# Shaping an antibody against a bacterial glutaredoxin

How can an antibody grip a surface that mixes charged side chains, hydrophobic patches and exposed backbone? Burying nonpolar atoms is favorable, but polar groups stripped of water need new partners. Here the target is a glutaredoxin family protein from a Deltaproteobacteria bacterium, and the binder is an antibody Fv. Every structure and binding outcome below is computed rather than measured.

Target sequence: MMHAAPVLLYTRTGCPYCAAMRAELAARGVAVREVNLTEHPEAVAELLKVTRGRRIVPVVVGGGRIEIAPEGGSSF

Starting design: VH: QVHLVQSGAEVKEPGSSVTVSCKASGGTLSNYTDSWVRQAPGQGLEWMGGILPVLGTATSAQRFQGRVTFTADESTTTVYMDLSSLRSDDTAVYYCARAMPDDNREKGSMTSVGFESWGQGTLVTVSS VL: EIVMTQSPATLSLSSGERATLSCRASRSIRKYLAWYQQKPGQAPRLLIYDASKRATGFSARFAGSGSGTEFTLTISSLQSEDSAIYYCQQHYQPFAYTFGQGTKVEIK

Modelled complex:
Amino acid sequence: MMHAAPVLLYTRTGCPYCAAMRAELAARGVAVREVNLTEHPEAVAELLKVTRGRRIVPVVVGGGRIEIAPEGGSSF
Amino acid sequence: QVHLVQSGAEVKEPGSSVTVSCKASGGTLSNYTDSWVRQAPGQGLEWMGGILPVLGTATSAQRFQGRVTFTADESTTTVYMDLSSLRSDDTAVYYCARAMPDDNREKGSMTSVGFESWGQGTLVTVSS
Amino acid sequence: EIVMTQSPATLSLSSGERATLSCRASRSIRKYLAWYQQKPGQAPRLLIYDASKRATGFSARFAGSGSGTEFTLTISSLQSEDSAIYYCQQHYQPFAYTFGQGTKVEIK
């Protein structure tokens, strides 16, 4: 049985907004693939394409939508 | 304001495939998402899936997984929906629609405001 | 899947009357609801997002309200150009967006 693809969740270590977003997506029943930018700094360039240059997390990508720090975020 | 123009109507045989194109003009955002929504004659709207061209990621609604593919050609500002194994209940008008982040949001966040821009629709008729 | 149910199916009113359209979700979608207007032969147009925020190009006669499972679209003084089918749509489930079946608004 095929499932909907996971959303991408961009985070940084120690970000409380990222923890809150992770919990929110779980409550919605949404599968998540997390990209932790502290662990994977090379992915910052990818984030910047999505945010058009804003250095902020969390960012959620999927389902035909982009959500940039929708309930607040941590700049870096 | 982005302007979306879709390819023309198609008449297809059962079991075949169709590709509907959606060409954009106007607008300056590169991080848009493109979704596809269909409407059978006299019926409501059904989301099929979409693509985020800046990352090259595509998703489809579960009921279309295995039959629908979304692609983008950024050099021509065109996105494509390919639907295969057509059957008569695939007869519908197919719309492309865009959601863009609103970067002027009050709390410094950006969220999509919904499908703000729509193509004119493409009628695909699958003969019996 | 989250089922969106609209009522009534058809709303026939005189010009100047107040139209009230209902949309119910089968489970809570918080405020992740949009309304679209679709006129014959045209693509849908975004009318309301986040349950209550009006899209550019629509007059203040249109107001959206509700949260959780119950949502309402109100048109305060119905005009002839408001004849259309109105759809609600949830985006609470990102890969399972669903629309209501529509409410047709017509002028007597």

Numbering is sequential along each chain. Binder residues are marked heavy or light; all others belong to the target. Each variant is built on and compared with the current lead, initially the starting design.

## Variant 1

Heavy Thr28 has no steady target contact, while heavy Leu55 rests against Glu46 and Val50. Does heavy Thr28Lys with heavy Leu55Arg outperform the current lead?

No, it is predicted to underperform badly. No reliable pose emerges. A charge beside Val50 may be costly, though neither mutation is tested alone.

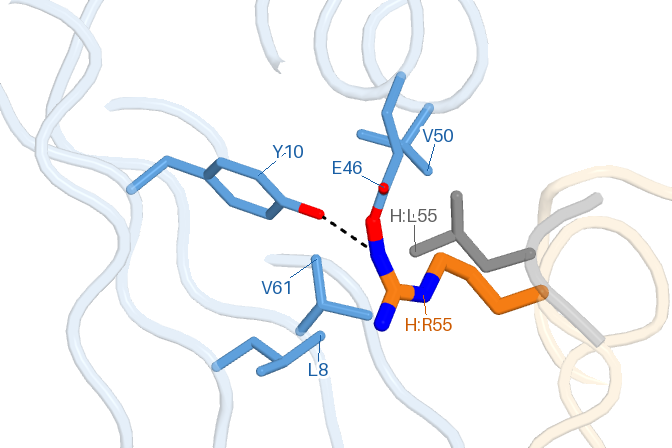
Heavy Leu55Arg, with the old side chain gray, the new one orange, and target residues including Glu46, Val50 and Val61 blue. Throughout, dashed lines are the polar contacts of just the one model drawn; only those that persist from model to model count as bonds in the text.

## Variant 2

Heavy Leu55 touches Glu46 and Val50, light Tyr32 hydrogen-bonds to Arg28, and light Gln89 lacks steady contact. Would heavy Leu55Pro, light Tyr32Pro and light Gln89Thr make a stronger or weaker binder?

Much weaker, by prediction. The pose is too uncertain to interpret, but the prolines may distort two binding loops.

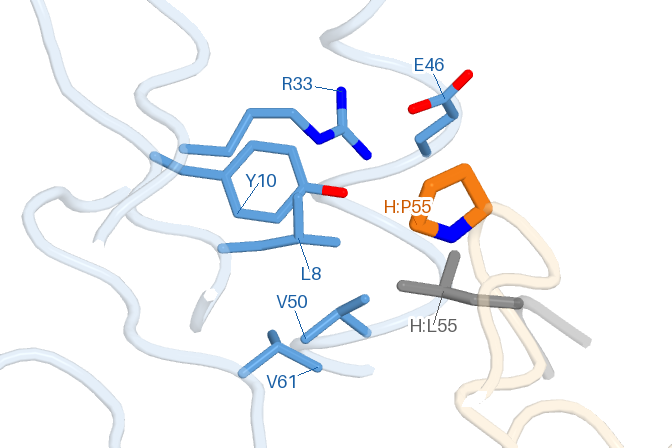
Heavy Leu55Pro with target Glu46, Val50 and Val61.

## Variant 3

Heavy Gly108 grazes Arg54. Would ordering heavy Gly108Asp give you a better binder?

No, an equivalent one is expected. The aspartate forms a salt bridge with Arg54, which perhaps only repays the cost of displacing water.

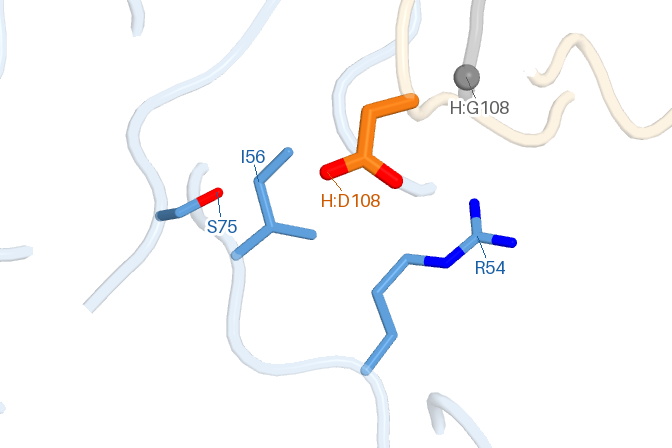
Heavy Gly108Asp with target Arg54, Ile56 and Ser75.

## Variant 4

Heavy Ser112 brushes Arg65 and Ile66, and heavy Gly114 just reaches Arg65. With heavy Ser112Leu and heavy Gly114Glu, does binding drop?

No, predicted binding holds steady. The leucine lies against Arg65 and the glutamate pairs with its charge, but contacts lost elsewhere may offset both.

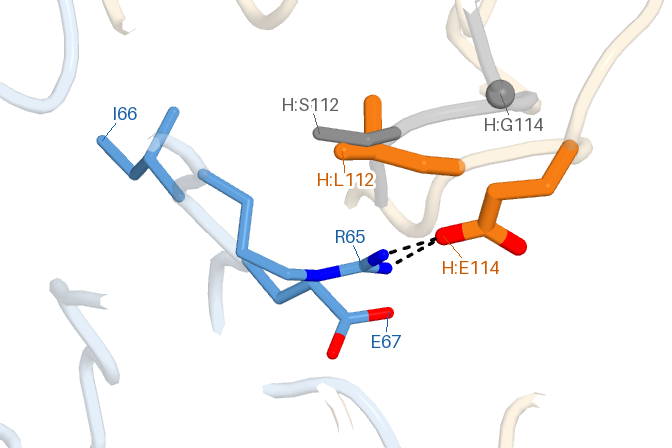
Heavy Ser112Leu and heavy Gly114Glu with target Arg65, Ile66 and Glu67.

## Variant 5

Heavy Ser109 sits against Pro70. Is heavy Ser109Asp affinity-enhancing, affinity-reducing or affinity-neutral?

Affinity-neutral, as modelled. The Pro70 contact disappears, as does the backbone bond from heavy Met110 to Ile68. The contacts do not explain this tolerance.

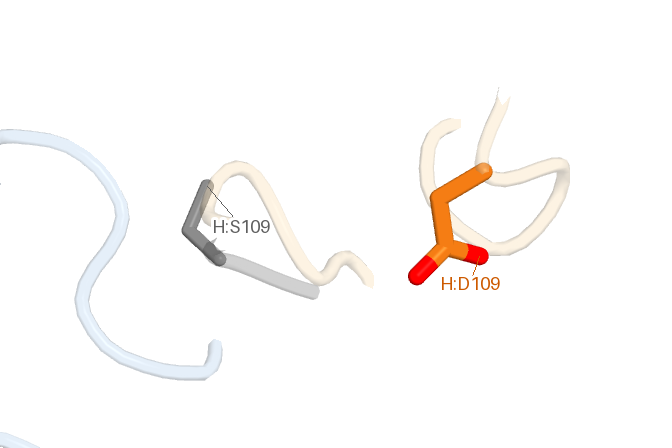
Heavy Ser109Asp, with the old binder laid onto the new pose and no target residue close enough to draw.

## Variant 6

Heavy Pro101 touches Ile66, and light His91 touches Arg65. Does heavy Pro101Leu with light His91Phe outperform the current lead?

Yes, by a large predicted margin, and it becomes the current lead. The leucine meets Ile66, and the backbone of light Phe91 bonds to Arg65. Heavy Lys107 gains a salt bridge with Glu71, and heavy Ser112 pairs backbones with Ile66. Replacing proline may let the heavy loop settle along the target strand, though either mutation could be responsible.

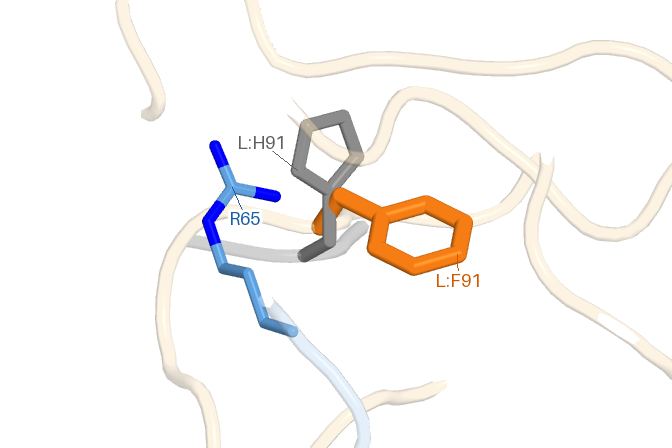
Light His91Phe with target Arg65.

## Variant 7

Heavy Thr33 bonds to the Gly64 backbone and touches Ile66, the light Phe91 backbone bonds to Arg65, and light Phe95 now lacks steady contact. Would heavy Thr33Pro, light Phe91Leu and light Phe95Asn make binding stronger or weaker?

Stronger, by prediction, and all three carry forward. The proline covers Gly64, Arg65 and Ile66, the leucine keeps the backbone bond, and the asparagine skims Val7 and Val30. Heavy Asn31 shifts its hydrogen bonding from Val50 to Lys49 and Arg52. That loop may be better seated, but no mutation is isolated.

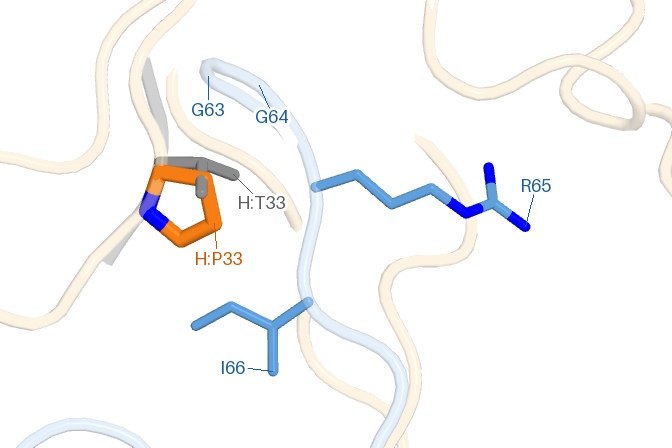
Heavy Thr33Pro with target Gly64, Arg65 and Ile66.

## Variant 8

Heavy Ala99 grazes Gly64; heavy Met110 contacts Arg52, Arg54 and Ile68; light Pro94 contacts Val7, Val30 and Arg65. With heavy Ala99Glu, heavy Met110Ile and light Pro94Leu, does binding drop?

Yes, predicted binding drops sharply. The isoleucine loses Arg52 and Arg54, the leucine loses Val30, and the glutamate presses on Gly64. Thinner packing and a carboxylate without a target partner could both contribute.

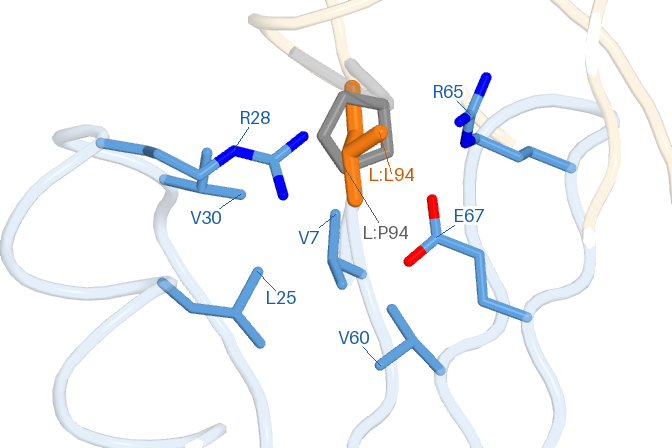
Light Pro94Leu with target Val7, Val30 and Arg65.

## Variant 9

Light Tyr97 hydrogen-bonds to Arg65 and the Gly64 backbone. Is light Tyr97Leu affinity-enhancing, affinity-reducing or affinity-neutral?

Affinity-enhancing, as computed, making this the current lead. The leucine gives up both bonds and rests on Gly64, while heavy Trp47 reaches Gly64 and heavy Leu52 reaches Val61. A smaller side chain probably lets its neighbors fit more closely around this glycine-rich turn.

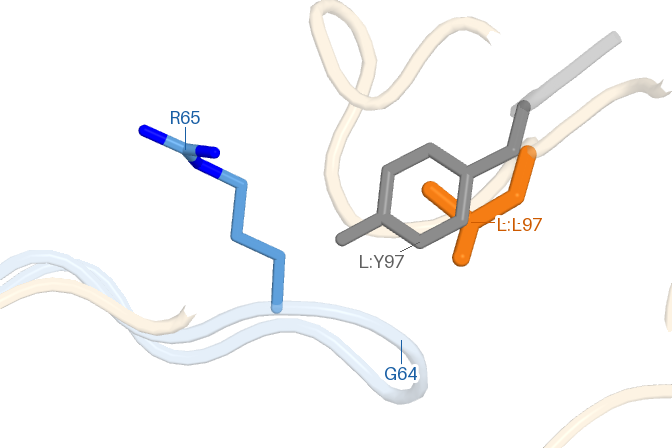
Light Tyr97Leu with target Gly64 and Arg65.

## Variant 10

Heavy Tyr32 bonds to Arg52 and touches Ile66. Does heavy Tyr32Val outperform the current lead?

No, they are predicted to perform alike. The valine hardly reaches either residue, suggesting that the tyrosine's contacts add little overall.

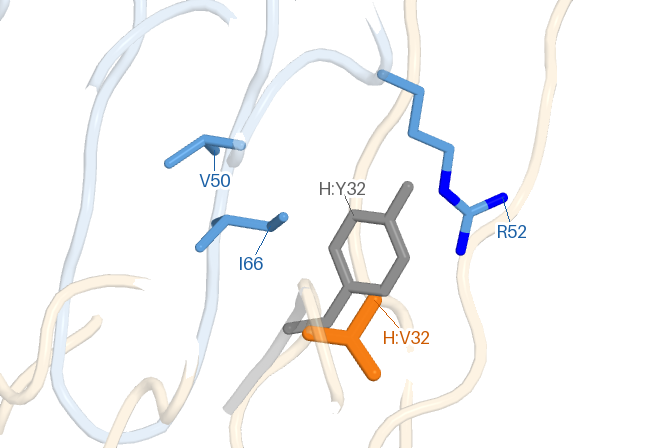
Heavy Tyr32Val with target Val50, Arg52 and Ile66.

## Variant 11

Heavy Ser109 touches Pro70, while heavy Met110 and heavy Ser112 pair backbones with Ile68 and Ile66 respectively. Would heavy Ser109Phe, heavy Met110Leu and heavy Ser112Gln make a stronger or weaker binder?

Weaker, by prediction. The backbone bonds survive and local packing grows, but heavy Thr111 loses Glu67 and heavy Leu52 loses Val61. The added bulk may displace other parts of the interface.

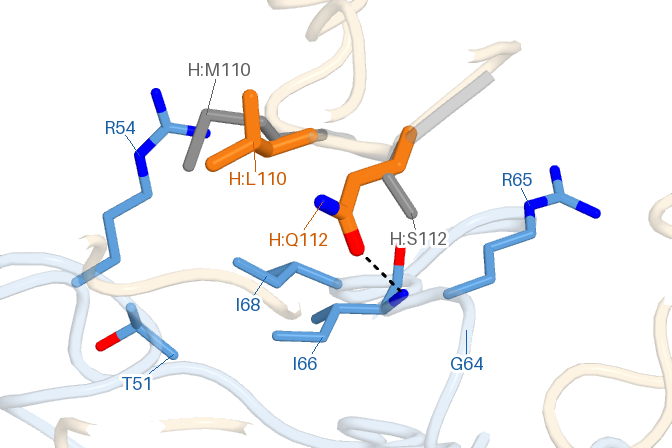
Heavy Ser112Gln and heavy Met110Leu with target Arg54, Arg65, Ile66 and Ile68.

## Variant 12

Heavy Gly50 brushes Gly63, light Arg27 bonds to the Ala27 and Arg28 backbones, and light Tyr92 lies against Arg28. Would ordering heavy Gly50Thr, light Arg27Tyr and light Tyr92Pro give you a better binder?

No, a far worse one is expected. Light Tyr27 loses contact, although the proline retains Arg28. The threonine meets Gly63 and Gly64, while heavy Pro33 and heavy Trp47 lose Gly64. Crowding at the turn and strain from the new proline are both plausible.

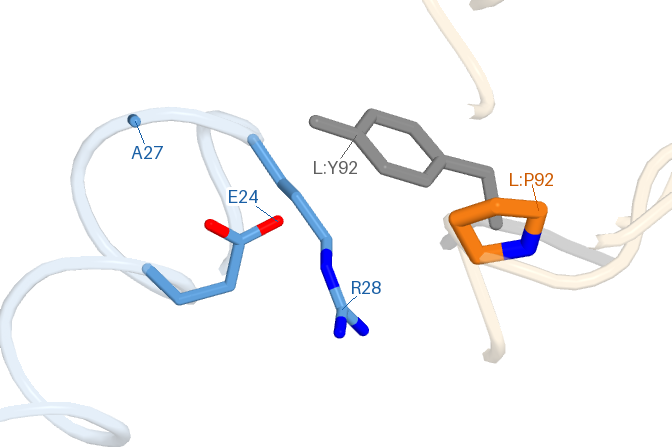
Light Tyr92Pro with target Glu24, Ala27 and Arg28.

## Variant 13

Heavy Lys107 pairs with Glu71, and light Asn95 now bonds to the backbones of Ala5, Pro6 and Gly63. With heavy Lys107Met and light Asn95Trp, does binding drop?

Yes, modelled binding falls steeply. The methionine touches Glu71 without a salt bridge, and the tryptophan trades the backbone bonds for contact with Val30. Either loss of polar pairing could matter.

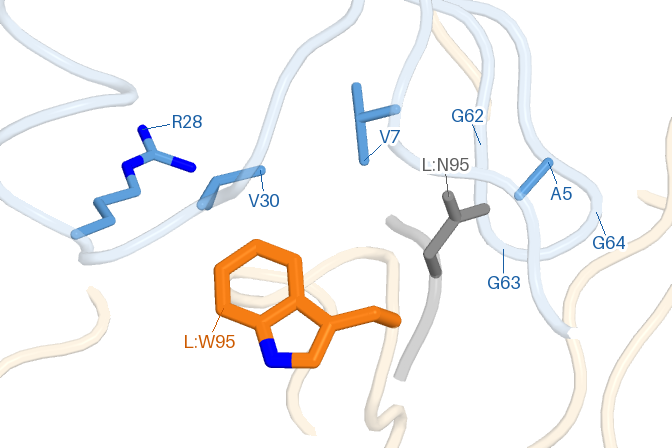
Light Asn95Trp with target Ala5, Val7, Val30 and Gly63.

## Variant 14

Heavy Leu52 rests on Val61. Is heavy Leu52Val affinity-enhancing, affinity-reducing or affinity-neutral?

Affinity-neutral, by prediction. The valine keeps Val61 and adds Ile66, so this hydrophobic patch appears to accept either aliphatic side chain.

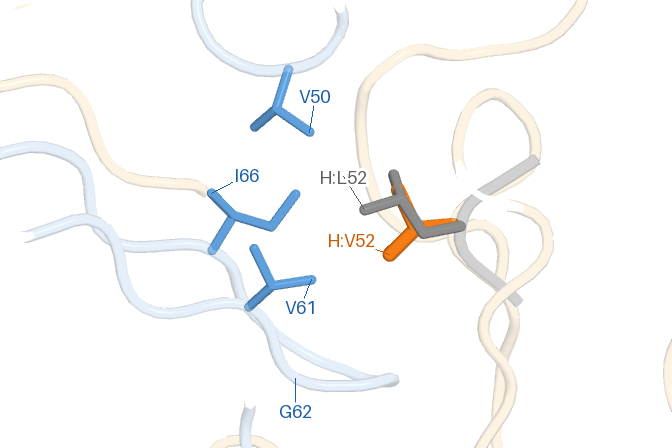
Heavy Leu52Val with target Val50, Val61 and Ile66.

## Variant 15

Heavy Ser109 touches Pro70, light Arg27 bonds to the Ala27 and Arg28 backbones, and light Tyr92 contacts Arg28. Does combining heavy Ser109Phe, light Arg27Asp and light Tyr92Trp outperform the current lead?

No, it is predicted to underperform. Both new aromatics keep the old partners, but the aspartate disengages and light Tyr32 loses Arg28. The larger tryptophan may disturb the arrangement around Arg28.

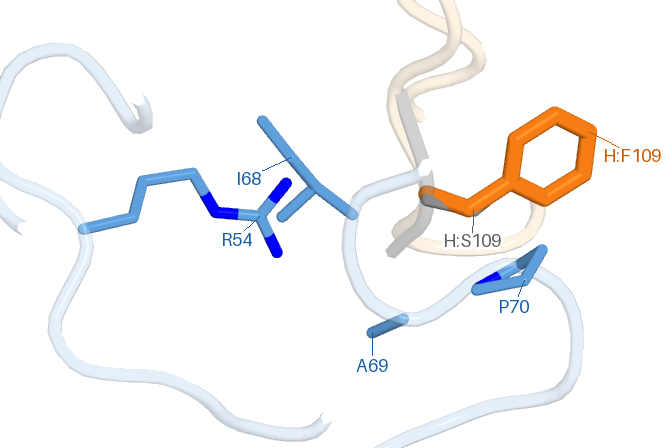
Heavy Ser109Phe with target Ile68, Ala69 and Pro70.

## Variant 16

Light Tyr92 contacts Arg28, light Asn95 bonds to Ala5, Pro6 and Gly63, and light Leu97 touches Gly64. Would light Tyr92Leu, light Asn95Arg and light Leu97Ile make binding stronger or weaker?

Far weaker, as computed. The new leucine keeps Arg28, the arginine bonds to the Ala4 and Ala5 backbones but misses Gly63, and the isoleucine scarcely reaches Gly64. Together they seem to loosen the hold on the turn.

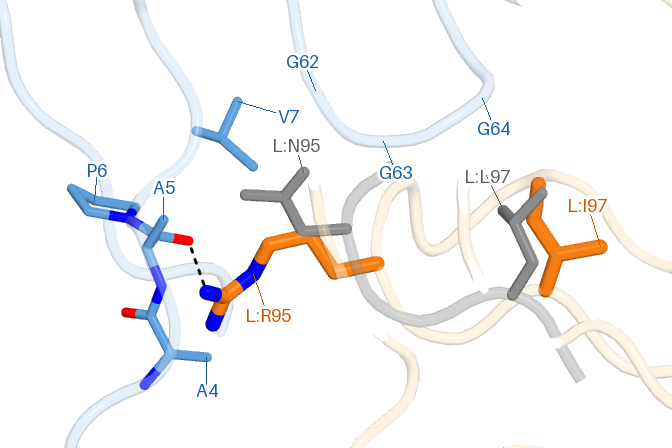
Light Asn95Arg and light Leu97Ile with target Ala4, Ala5, Gly63 and Gly64.

## Variant 17

Heavy Asp103 lacks steady contact, light Leu91 grazes Arg65, and light Pro94 touches Val7 and pairs backbones with Gly64 and Arg65. Would ordering heavy Asp103Phe, light Leu91Tyr and light Pro94Gln give you a better binder?

Yes, a better one is expected, and it becomes the current lead. The tyrosine lies against Arg65, and the glutamine hydrogen-bonds to Arg28 and Glu67. An amide both donates and accepts hydrogen bonds, which may suit these opposite charges. The phenylalanine finds no steady partner, but an indirect contribution remains possible.

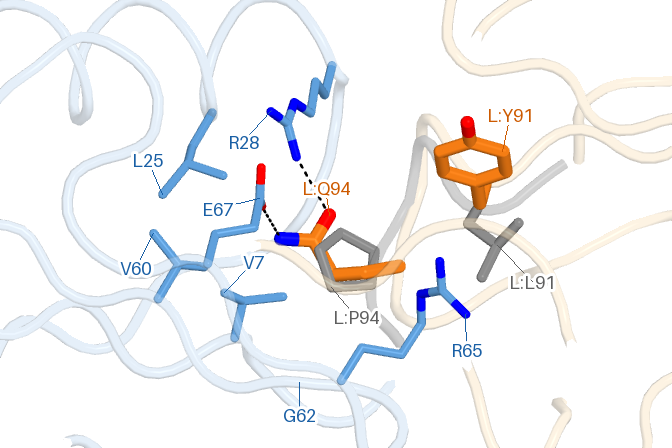
Light Pro94Gln and light Leu91Tyr with target Val7, Arg28, Arg65 and Glu67.

## Variant 18

Light Arg27 bonds to the Ala27 and Arg28 backbones. With light Arg27Glu, does binding drop?

No, predicted binding holds steady, and the current lead stays. The glutamate makes no lasting contact, so those bonds seem dispensable. This points toward the accompanying mutations as the trouble in variants 12 and 15.

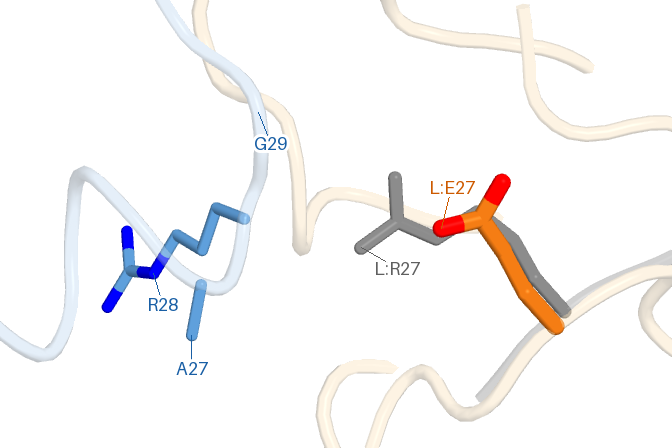
Light Arg27Glu with target Ala27, Arg28 and Gly29.

## What this target wants

Variant 17 is the overall best, with a confidently modelled interface and far better predicted binding than the start. Its heavy chain carries Thr33Pro, Pro101Leu and Asp103Phe, and its light chain carries His91Tyr, Pro94Gln, Phe95Asn and Tyr97Leu.

Final design: VH: QVHLVQSGAEVKEPGSSVTVSCKASGGTLSNYPDSWVRQAPGQGLEWMGGILPVLGTATSAQRFQGRVTFTADESTTTVYMDLSSLRSDDTAVYYCARAMLDFNREKGSMTSVGFESWGQGTLVTVSS VL: EIVMTQSPATLSLSSGERATLSCRASRSIRKYLAWYQQKPGQAPRLLIYDASKRATGFSARFAGSGSGTEFTLTISSLQSEDSAIYYCQQYYQQNALTFGQGTKVEIK

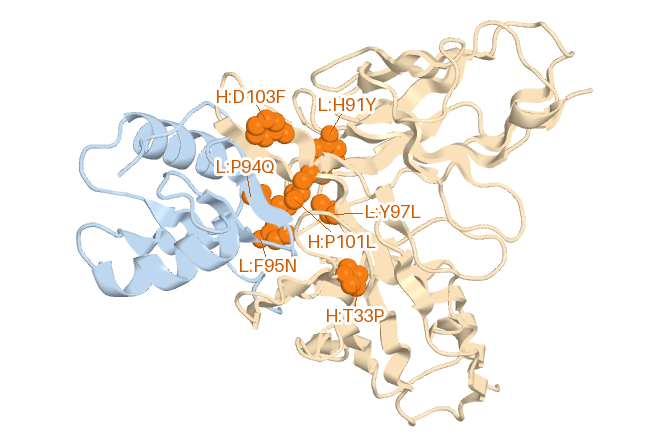
The final complex, with the target pale blue, the binder pale orange, and side chains that differ from the start as orange spheres.

The predictions favor aliphatic side chains at heavy 52, 55 and 101 over the patch formed by Val50, Val61 and Ile66. Heavy Met110 and heavy Ser112 pair backbones with the target strand, and heavy Lys107 meets Glu71. In the light chain, they favor tyrosines at 32, 91 and 92 beside target Arg28 and Arg65, hydrogen-bonding amides at 94 and 95, and leucine at 97. Only that leucine's benefit is isolated; the other gains come in combinations.

The predictions disfavor combinations that put arginine or proline at heavy 55, replace light Tyr92, or add bulk or charge around the Gly63–Gly64 turn. Extra salt bridges to Arg54 or Arg65 bring no computed gain, so close fit and satisfied backbone groups appear more valuable than added charge pairs.